# Paired swaps in a nanobody against an HTH arsR-type domain: a supplementary note

## Sequences and site

The target is an HTH arsR-type domain-containing protein from Actinomycetes; members of this family are typically DNA-binding transcription regulators. The binder is a nanobody. Both chains are numbered sequentially from their first residue, so binder numbers do not follow an antibody scheme.

Target: MAATQQYVYPDRDEIRIEAVLAALADPVRLDMVRQLADAGSEISCSGFDVAVTKSTLTHHLRTLREAGIIMGRQQGTARYNSLRRNDLDELFPGLLQGVLAARR

Starting binder: QVQLQESGGGLVQAGGSLRLSCAASGSGFRIWFMDWDRQAPGKQRELVATINSDGQTNYADSVKGRFTISRDNAKNTVYLQMNSLKPEDTAVYYCNATVSERKTEALQYWGQGTQVTVSS

Predicted structure:
Amino acid sequence: MAATQQYVYPDRDEIRIEAVLAALADPVRLDMVRQLADAGSEISCSGFDVAVTKSTLTHHLRTLREAGIIMGRQQGTARYNSLRRNDLDELFPGLLQGVLAARR
Amino acid sequence: QVQLQESGGGLVQAGGSLRLSCAASGSGFRIWFMDWDRQAPGKQRELVATINSDGQTNYADSVKGRFTISRDNAKNTVYLQMNSLKPEDTAVYYCNATVSERKTEALQYWGQGTQVTVSS
Repeated sequence: MAATQQYVYPDRDEIRIEAVLAALADPVRLDMVRQLADAGSEISCSGFDVAVTKSTLTHHLRTLREAGIIMGRQQGTARYNSLRRNDLDELFPGLLQGVLAARR
Repeated sequence: QVQLQESGGGLVQAGGSLRLSCAASGSGFRIWFMDWDRQAPGKQRELVATINSDGQTNYADSVKGRFTISRDNAKNTVYLQMNSLKPEDTAVYYCNATVSERKTEALQYWGQGTQVTVSS
């Protein structure tokens, strides 16, 4: 069904630590992940408090999605994003907590 | 693939309570979200409550404090406890699930709905 799909993200067993680390190595993407963690729920694409263009935001979301950090879904007229927190915590115990606690 | 079966609807007097259930069955998929939506006559369908695979919940303002969504992971079943019901809660309530197969965008599947009628 590849011709009908626009978004691909890894199964749990395909998430790799180096891809996660690379996706988090950007100040905007790290801030987006913090916003999702603070919200404790899904955030629409326009609901992120970031000062970037729509095309840049779309690129950041794709990077996070393809690394396995977030999951996106359509709801009504908007797309919503949420953390794959349980997957990340099970695969990489303590990683997300440490990243979110970093101040520098 | 995934099939959703709602139950628990009915007629209740204002101030009363109902508990809706939605059981998901099938194989070869992962459920990311289970939602309750409702549609009153002449109105658009609206989101009532959602619960994700992490157990995080969200509610429409009109039901916050009165309705509680919960999940039994062992049974792939979600519940909507509806307390302090009002006539404006009268609607068909739909269960829906956001579901993915391997490496695909999640798709939304809907149940057939269950009627809730709240009389004054």

Structures and outcomes here are all computed; every change in binding is a prediction, not a measurement.

The site on the target combines an N-terminal stretch (Gln6 to Asp13), a loop at Gly40 to Glu42, two strands (Met71 to Gln75, Tyr80 to Leu83) and the segment Arg84 to Asp87. It is mixed in character: Tyr7, Val8, Tyr9 and Met71 offer greasy or aromatic surface, Arg73, Arg84 and Arg85 are basic, and Glu42 and Asp87 are acidic. In the starting model, binder CDR1 and CDR2 cover the strands and the Arg84 to Asp87 segment, while CDR3 runs along the N-terminal stretch.

Each candidate below carries two swaps and is compared with the parent sequence, the best design up to that point.

## F33Y and D54E

In CDR1, Phe33 packs against target Glu42 and Arg73. In CDR2, Asp54 hydrogen-bonds to and packs on target Asn86. The swaps add a hydroxyl to the ring and lengthen the acid.

There is reason to expect that F33Y with D54E makes binding to the target weaker. No reliable pose emerges, so the contacts do not explain the result. The parent sequence stays as it was.

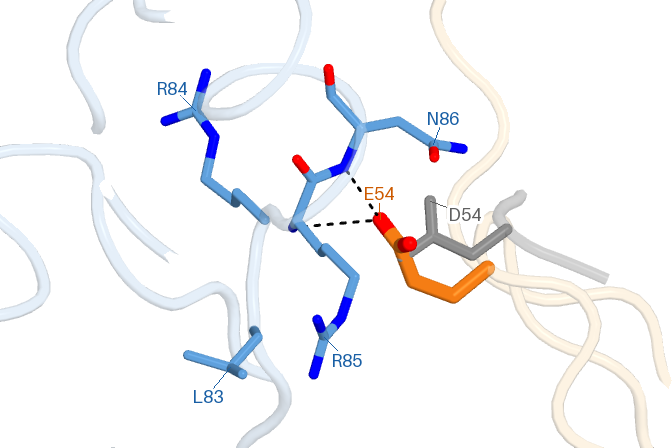
Close-up of D54E, with the old side chain in gray, the new one in orange and target residues Leu83, Arg84, Arg85 and Asn86 in blue. Dashes in these pictures mark polar contacts in a single prediction; the text counts only contacts that most of the models share.

## F33Y and Q108R

The same Phe33 swap is paired with one in CDR3, where Gln108 has no steady target contact.

With F33Y and Q108R, the binder is predicted to bind the target far less tightly. The placement is again uncertain, and nothing in the contacts says which swap is responsible. The parent sequence is retained.

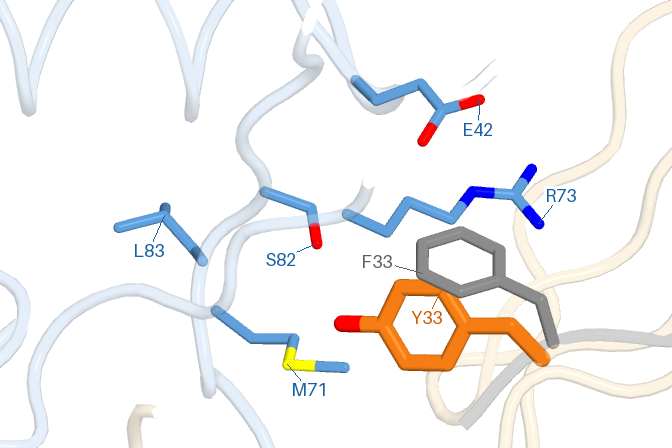
Close-up of F33Y, laid onto the earlier design's pose, with target residues Glu42, Met71, Arg73, Ser82 and Leu83.

## S53G and D54E

These CDR2 neighbors both face target Asn86: Ser53 grazes it, and Asp54 hydrogen-bonds to it.

If S53G and D54E are applied to the binder, binding is expected to go down sharply. The model gives no trustworthy interface. Glycine may leave the loop more flexible, though the pair does not isolate that effect. Neither swap is carried forward.

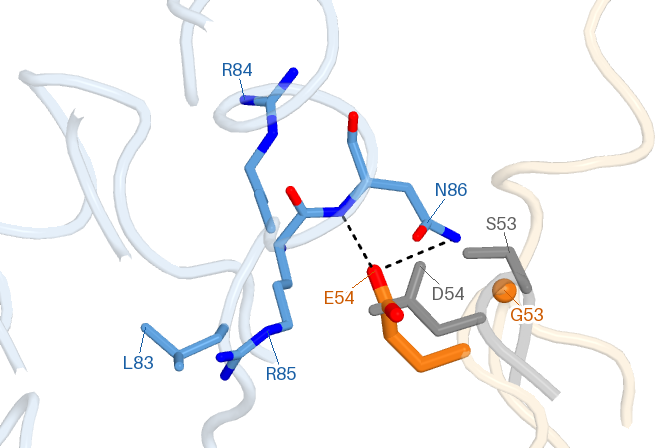
Close-up of D54E and S53G, with target residues Leu83, Arg84, Arg85 and Asn86.

## F33E and S53H

Phe33, which packs on target Glu42 and Arg73, becomes acidic; Ser53, at the edge of Asn86, becomes histidine.

Quick pass on F33E with S53H: predicted to hurt binding badly. No dependable contacts can be read. A likely contributor is the negative charge at position 33, placed near target Glu42. The parent sequence does not change.

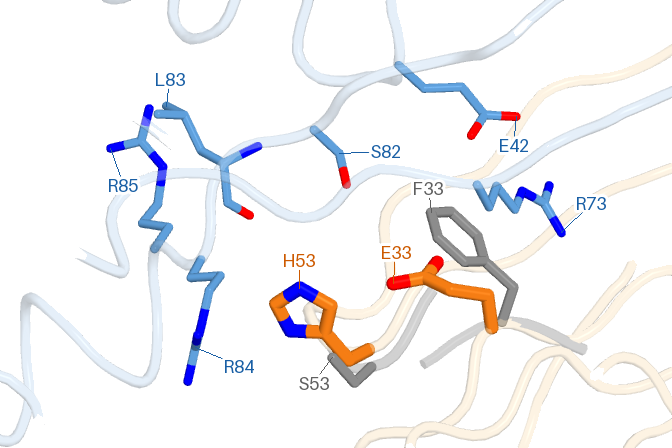
Close-up of F33E and S53H, laid onto the earlier design's pose, with target residues Glu42, Arg73, Ser82, Leu83, Arg84 and Arg85.

## F33D and K103N

Phe33 again gives way to an acid, this time a shorter one. In CDR3, Lys103 forms a salt bridge with target Glu14, and its backbone hydrogen-bonds to target Asp11; asparagine removes the charge.

Mutant: F33D, K103N; predicted classification: strongly affinity-reducing. The pose is unresolved. As with glutamate, an acid near Glu42 in place of an aromatic ring is a plausible cause. Both swaps are dropped.

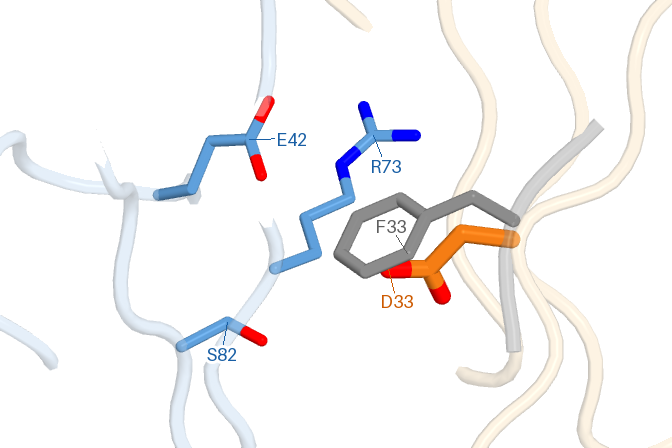
Close-up of F33D, laid onto the earlier design's pose, with target residues Glu42, Arg73 and Ser82.

## F33M and K103Y

Methionine keeps position 33 greasy but not aromatic. Tyrosine replaces Lys103, the partner of target Glu14.

In the F33M, K103Y variant, recognition of the target is predicted to be much poorer. The model does not settle on an interface. Losing the flat ring beside Arg73 may matter, but the second swap clouds the reading. The parent sequence stands.

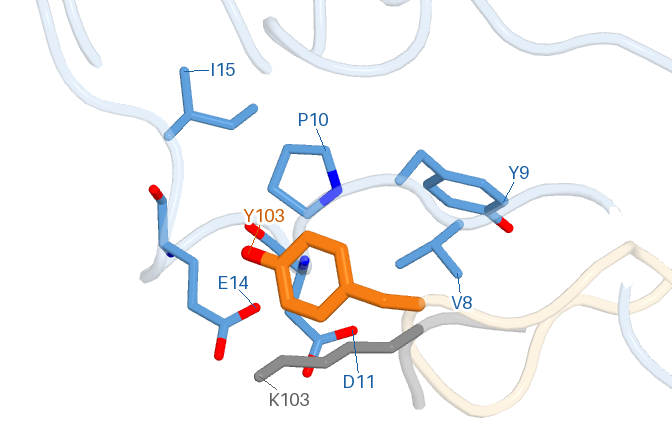
Close-up of K103Y, laid onto the earlier design's pose, with target residues Val8, Tyr9, Pro10, Asp11, Glu14 and Ile15.

## D35Q and S100R

Asp35 in CDR1 forms a salt bridge with target Arg73, and Ser100 in CDR3 hydrogen-bonds to target Tyr9. The first swap removes a charge; the second adds one.

There is reason to expect that D35Q with S100R makes binding to the target much weaker. No new contacts can be trusted. Neutral glutamine cannot form an ionic pair with Arg73, which may be part of the cost. Neither swap is kept.

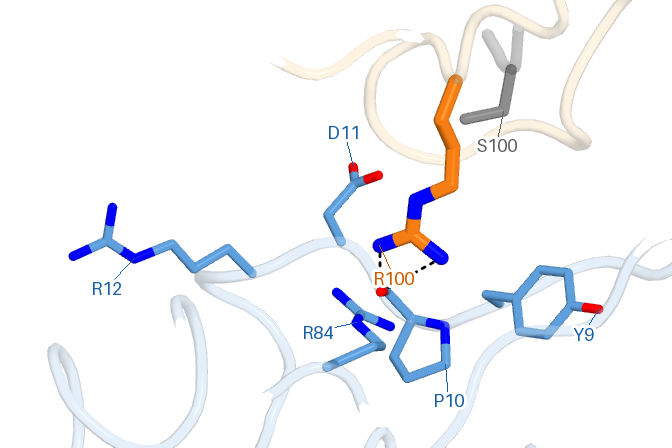
Close-up of S100R, with target residues Tyr9, Pro10, Asp11, Arg12 and Arg84.

## F33L and S53R

Leucine takes the place of Phe33 over Glu42 and Arg73, and the small Ser53 near Asn86 becomes a long, basic arginine.

With F33L and S53R, the binder is predicted to bind the target far less tightly. Its pose is unclear. Leucine, like methionine, is greasy without being aromatic, which may again count against it. The parent sequence is still the starting design.

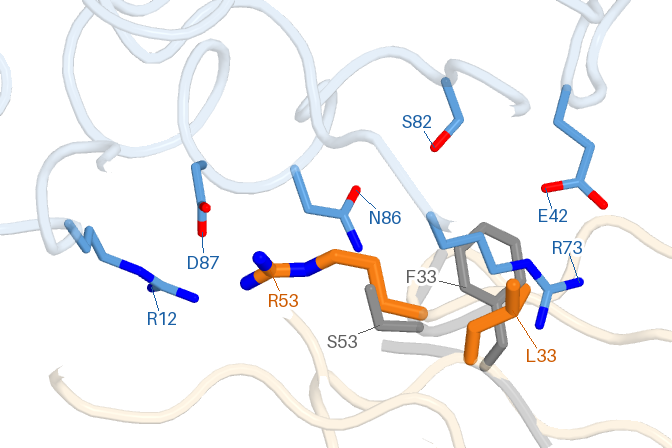
Close-up of F33L and S53R, laid onto the earlier design's pose, with target residues Arg12, Glu42, Arg73, Ser82, Asn86 and Asp87.

## D54E and T98Q

Asp54 touches only target Asn86. Thr98, in CDR3, hydrogen-bonds to and packs on target Arg73. Both swaps lengthen the side chain while keeping its polar character.

If D54E and T98Q are applied to the binder, binding is expected to go up. Glu54 now packs on Met71, Arg84, Arg85 and Asn86 and hydrogen-bonds to the backbone of Arg85 and Asn86. Gln98 packs on Arg73 and Gln74 and hydrogen-bonds to the backbone of Gln74. Ser100 loses its bond to Tyr9. Greater reach probably helps, though the two swaps are not separated. Both enter the parent sequence.

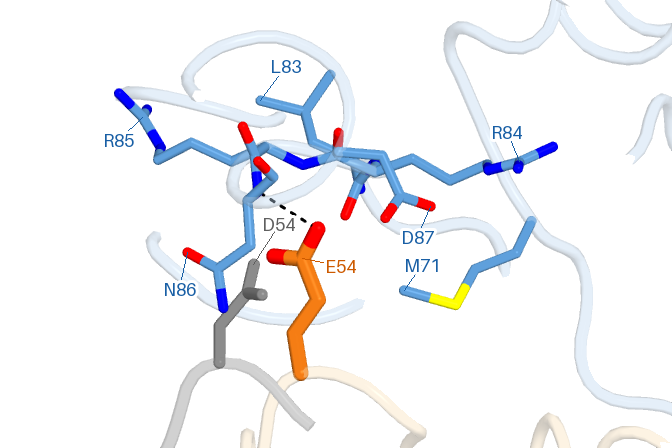
Close-up of D54E, with target residues Met71, Leu83, Arg84, Arg85, Asn86 and Asp87.

## E105P and L107E

Both positions lie late in CDR3. Glu105 packs on target Gln6, and Leu107 only brushes Ala2 and Ala3.

Quick pass on E105P with L107E: predicted to help binding. Pro105 packs on Gln6 and Val8, Glu107 lightly meets Gln6, and Ala106 gains a backbone-to-backbone hydrogen bond with Tyr7. Nonpolar proline plausibly suits Val8 better than a charged side chain does. Both swaps join the parent sequence.

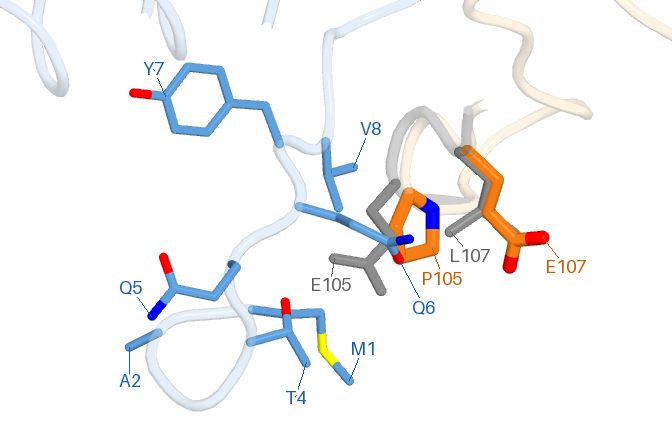
Close-up of E105P and L107E, with target residues Met1, Ala2, Thr4, Gln5, Gln6, Tyr7 and Val8.

## R30T and N52W

Arg30 in CDR1 forms a salt bridge with target Asp87, despite lying close to like-charged Arg84. Asn52 in CDR2 packs on Met71 and hydrogen-bonds to Ser82.

Mutant: R30T, N52W; predicted classification: affinity-neutral. Trp52 spreads over Glu42, Met71, Gly72, Arg73, Tyr80, Asn81 and Ser82. Against that, Thr30 barely reaches Asp11, Asp35 loses its salt bridge with Arg73, and Phe33 loses packing on Met71 and Gly72. The gains and losses may roughly cancel. The parent sequence is unchanged.

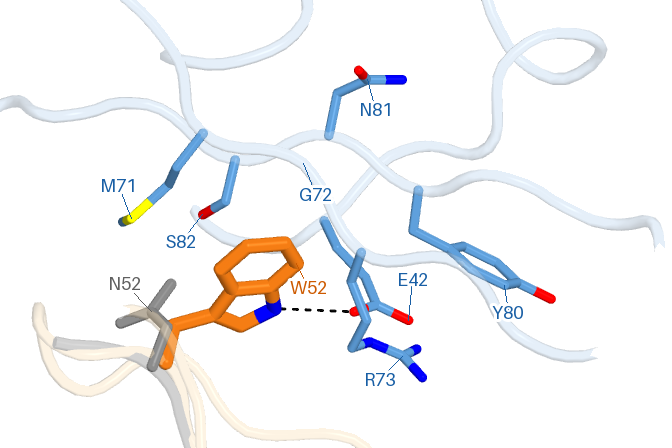
Close-up of N52W, with target residues Glu42, Met71, Gly72, Arg73, Tyr80, Asn81 and Ser82.

## R30W and D35P

Arg30 pairs with target Asp87, and Asp35 with target Arg73. Both charged residues are replaced, one by a large aromatic and one by proline.

In the R30W, D35P variant, recognition of the target is predicted to be much poorer. The interface cannot be placed with confidence. Proline restricts the backbone and may disturb CDR1, but its share cannot be isolated. Neither swap is adopted.

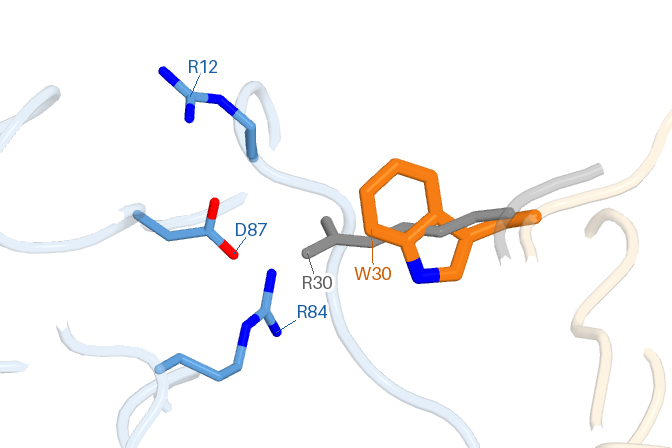
Close-up of R30W, laid onto the earlier design's pose, with target residues Arg12, Arg84 and Asp87.

## R30Q and Q98I

Arg30, still paired with Asp87, becomes neutral glutamine. Gln98, which packs on Arg73 and Gln74 and hydrogen-bonds to the backbone of Gln74, becomes isoleucine.

There is reason to expect that R30Q with Q98I makes binding to the target much weaker. The pose is not reliable. Isoleucine's side chain cannot hydrogen-bond, a probable handicap at position 98. The parent sequence holds.

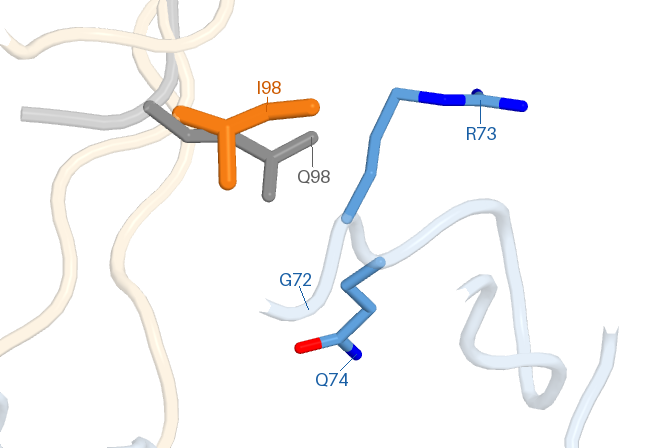
Close-up of Q98I, laid onto the earlier design's pose, with target residues Gly72, Arg73 and Gln74.

## F33Y and K103G

Phe33 now packs on target Met71, Gly72 and Arg73. Lys103 keeps its salt bridge with Glu14. Tyrosine preserves the ring, while glycine removes the lysine side chain altogether.

With F33Y and K103G, the binder is predicted to bind the target more tightly. Tyr33 keeps the same three packing partners, and Gly103 merely grazes Val8 and Glu14. Gln56 gains packing on Ser41 and a hydrogen bond to Ser82, and Gln98 now bonds to the backbone of Gly72 instead of Gln74. Asp35 loses its salt bridge with Arg73. The benefit may come through these neighbors, since position 33 itself gains no contact. Both swaps are carried forward.

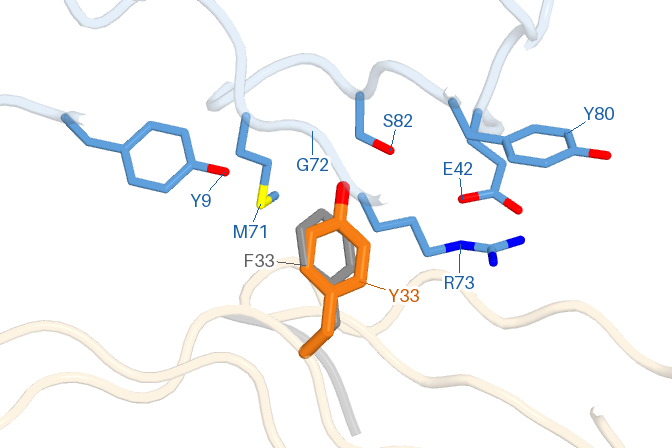
Close-up of F33Y, with target residues Tyr9, Glu42, Met71, Gly72, Arg73, Tyr80 and Ser82.

## Q56E and E101R

Gln56 in CDR2 hydrogen-bonds to the backbone of target Gly40 and to Ser82, and packs on Gly40 and Ser41. Glu101 in CDR3 has no steady target contact.

If Q56E and E101R are applied to the binder, binding is expected to go down. Glu56 retains only faint contact with Gly40, Ser41, Glu42 and Ser82, while Arg101 still touches nothing steadily. Negative charge close to Glu42 is a likely reason. The parent sequence keeps Gln56 and Glu101.

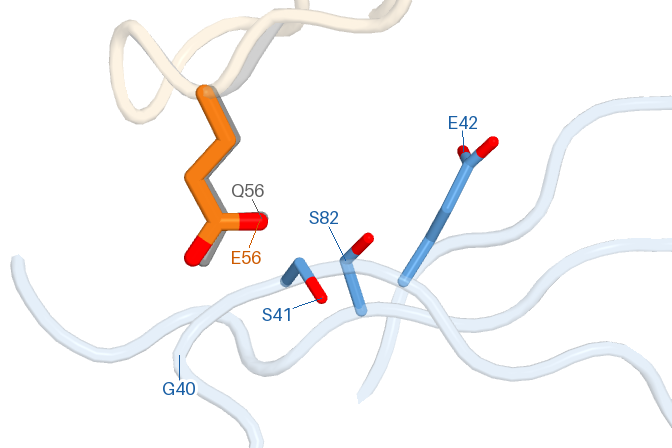
Close-up of Q56E, with target residues Gly40, Ser41, Glu42 and Ser82.

## T104E and Q108R

Thr104 barely meets target Val8, and Gln108 has no steady partner. Both CDR3 residues become charged, with opposite signs.

Quick pass on T104E with Q108R: predicted to help binding. Yet Glu104 has no steady target contact and Arg108 only skims Arg73, so the contacts do not explain the gain. Both swaps enter the parent sequence.

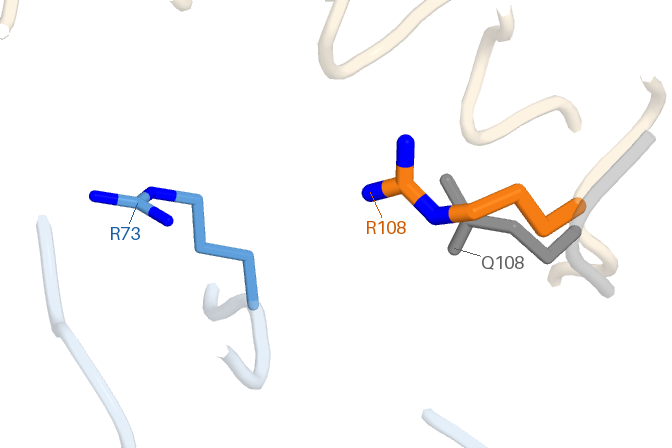
Close-up of Q108R, with target residue Arg73.

## R30Y and E54T

Arg30 pairs with Asp87. Glu54 packs on Met71, Leu83, Arg84, Arg85 and Asn86, and hydrogen-bonds to Asn86 and to the backbone of Arg85 and Asn86.

Mutant: R30Y, E54T; predicted classification: strongly affinity-reducing. No credible pose is found. Threonine is shorter and uncharged, so it probably cannot replace Glu54's broad contacts. The parent sequence is kept.

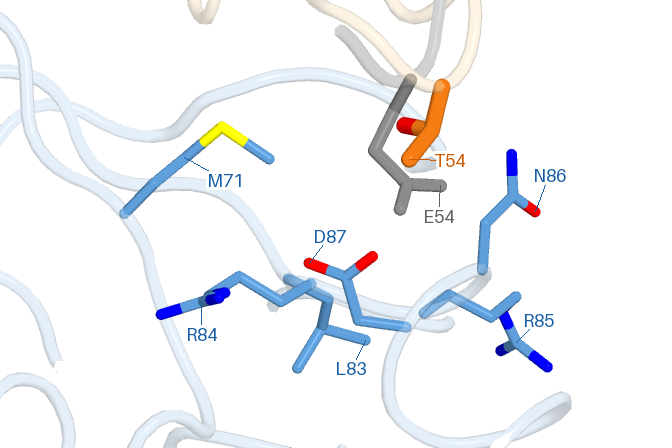
Close-up of E54T, with target residues Met71, Leu83, Arg84, Arg85, Asn86 and Asp87.

## Y33Q and R108F

Tyr33 packs on Met71, Gly72 and Arg73, while Arg108 just touches Arg73. The first swap removes an aromatic ring and the second introduces one.

In the Y33Q, R108F variant, recognition of the target is predicted to be much poorer. The contacts are left undefined. Loss of the ring at position 33 is a reasonable suspect, though not an isolated one. Neither swap is retained.

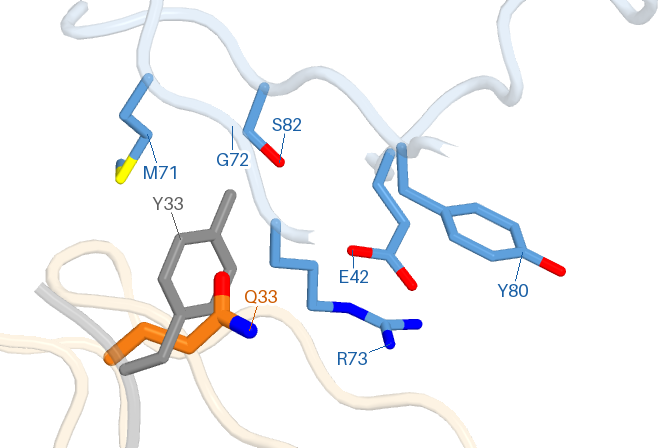
Close-up of Y33Q, laid onto the earlier design's pose, with target residues Glu42, Met71, Gly72, Arg73, Tyr80 and Ser82.

## Best design

The best design is the parent sequence after T104E and Q108R. It carries F33Y, D54E, T98Q, K103G, T104E, E105P, L107E and Q108R, and is predicted to bind far more strongly than the starting binder, with a confident modelled interface.

Final binder: QVQLQESGGGLVQAGGSLRLSCAASGSGFRIWYMDWDRQAPGKQRELVATINSEGQTNYADSVKGRFTISRDNAKNTVYLQMNSLKPEDTAVYYCNAQVSERGEPAERYWGQGTQVTVSS

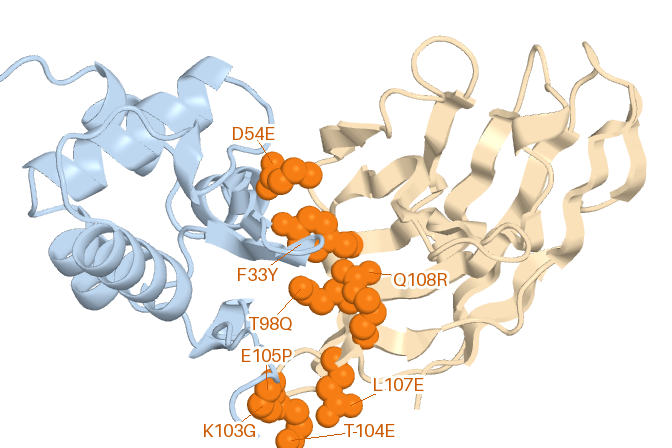
The whole final complex, with the target in pale blue, the binder in pale orange and the side chains that differ from the start as orange spheres.

## What this target wants from a binder

The predictions favor an aromatic residue at binder position 33, against target Met71, Gly72 and Arg73. Tyrosine's record depends on its partner swap, but acids, methionine, leucine and glutamine all fall far behind, each in company with another change.

Position 54 favors a long acid that can reach Arg84, Arg85 and Asn86. Position 98 favors a long, polar side chain: in the final model, Gln98 bonds to Tyr9 and the backbone of Gly72. Position 56 favors neutral glutamine over glutamate beside the Gly40 to Glu42 loop.

Late in CDR3, Pro105 and Ala106 suit the Gln6 to Tyr9 stretch. Trp32, against Tyr9, Met71 and Arg84, and Arg102, paired with Asp13, also contribute to the final model, but neither was varied.

Arg30 is best kept for Asp87: threonine beside N52W is neutral, while tryptophan, glutamine and tyrosine, in other pairs, fare far worse. Keeping Asp35 is also prudent, although its salt bridge with Arg73 is absent from the final model. The Lys103 salt bridge with Glu14 appears dispensable, since glycine is tolerated there.

What to avoid, on these predictions, is acid near Glu42, a non-aromatic residue at position 33 and a short or purely greasy side chain where a long polar one reaches the target's backbone. Replacing Ser53 also looks risky, though no candidate tests it alone.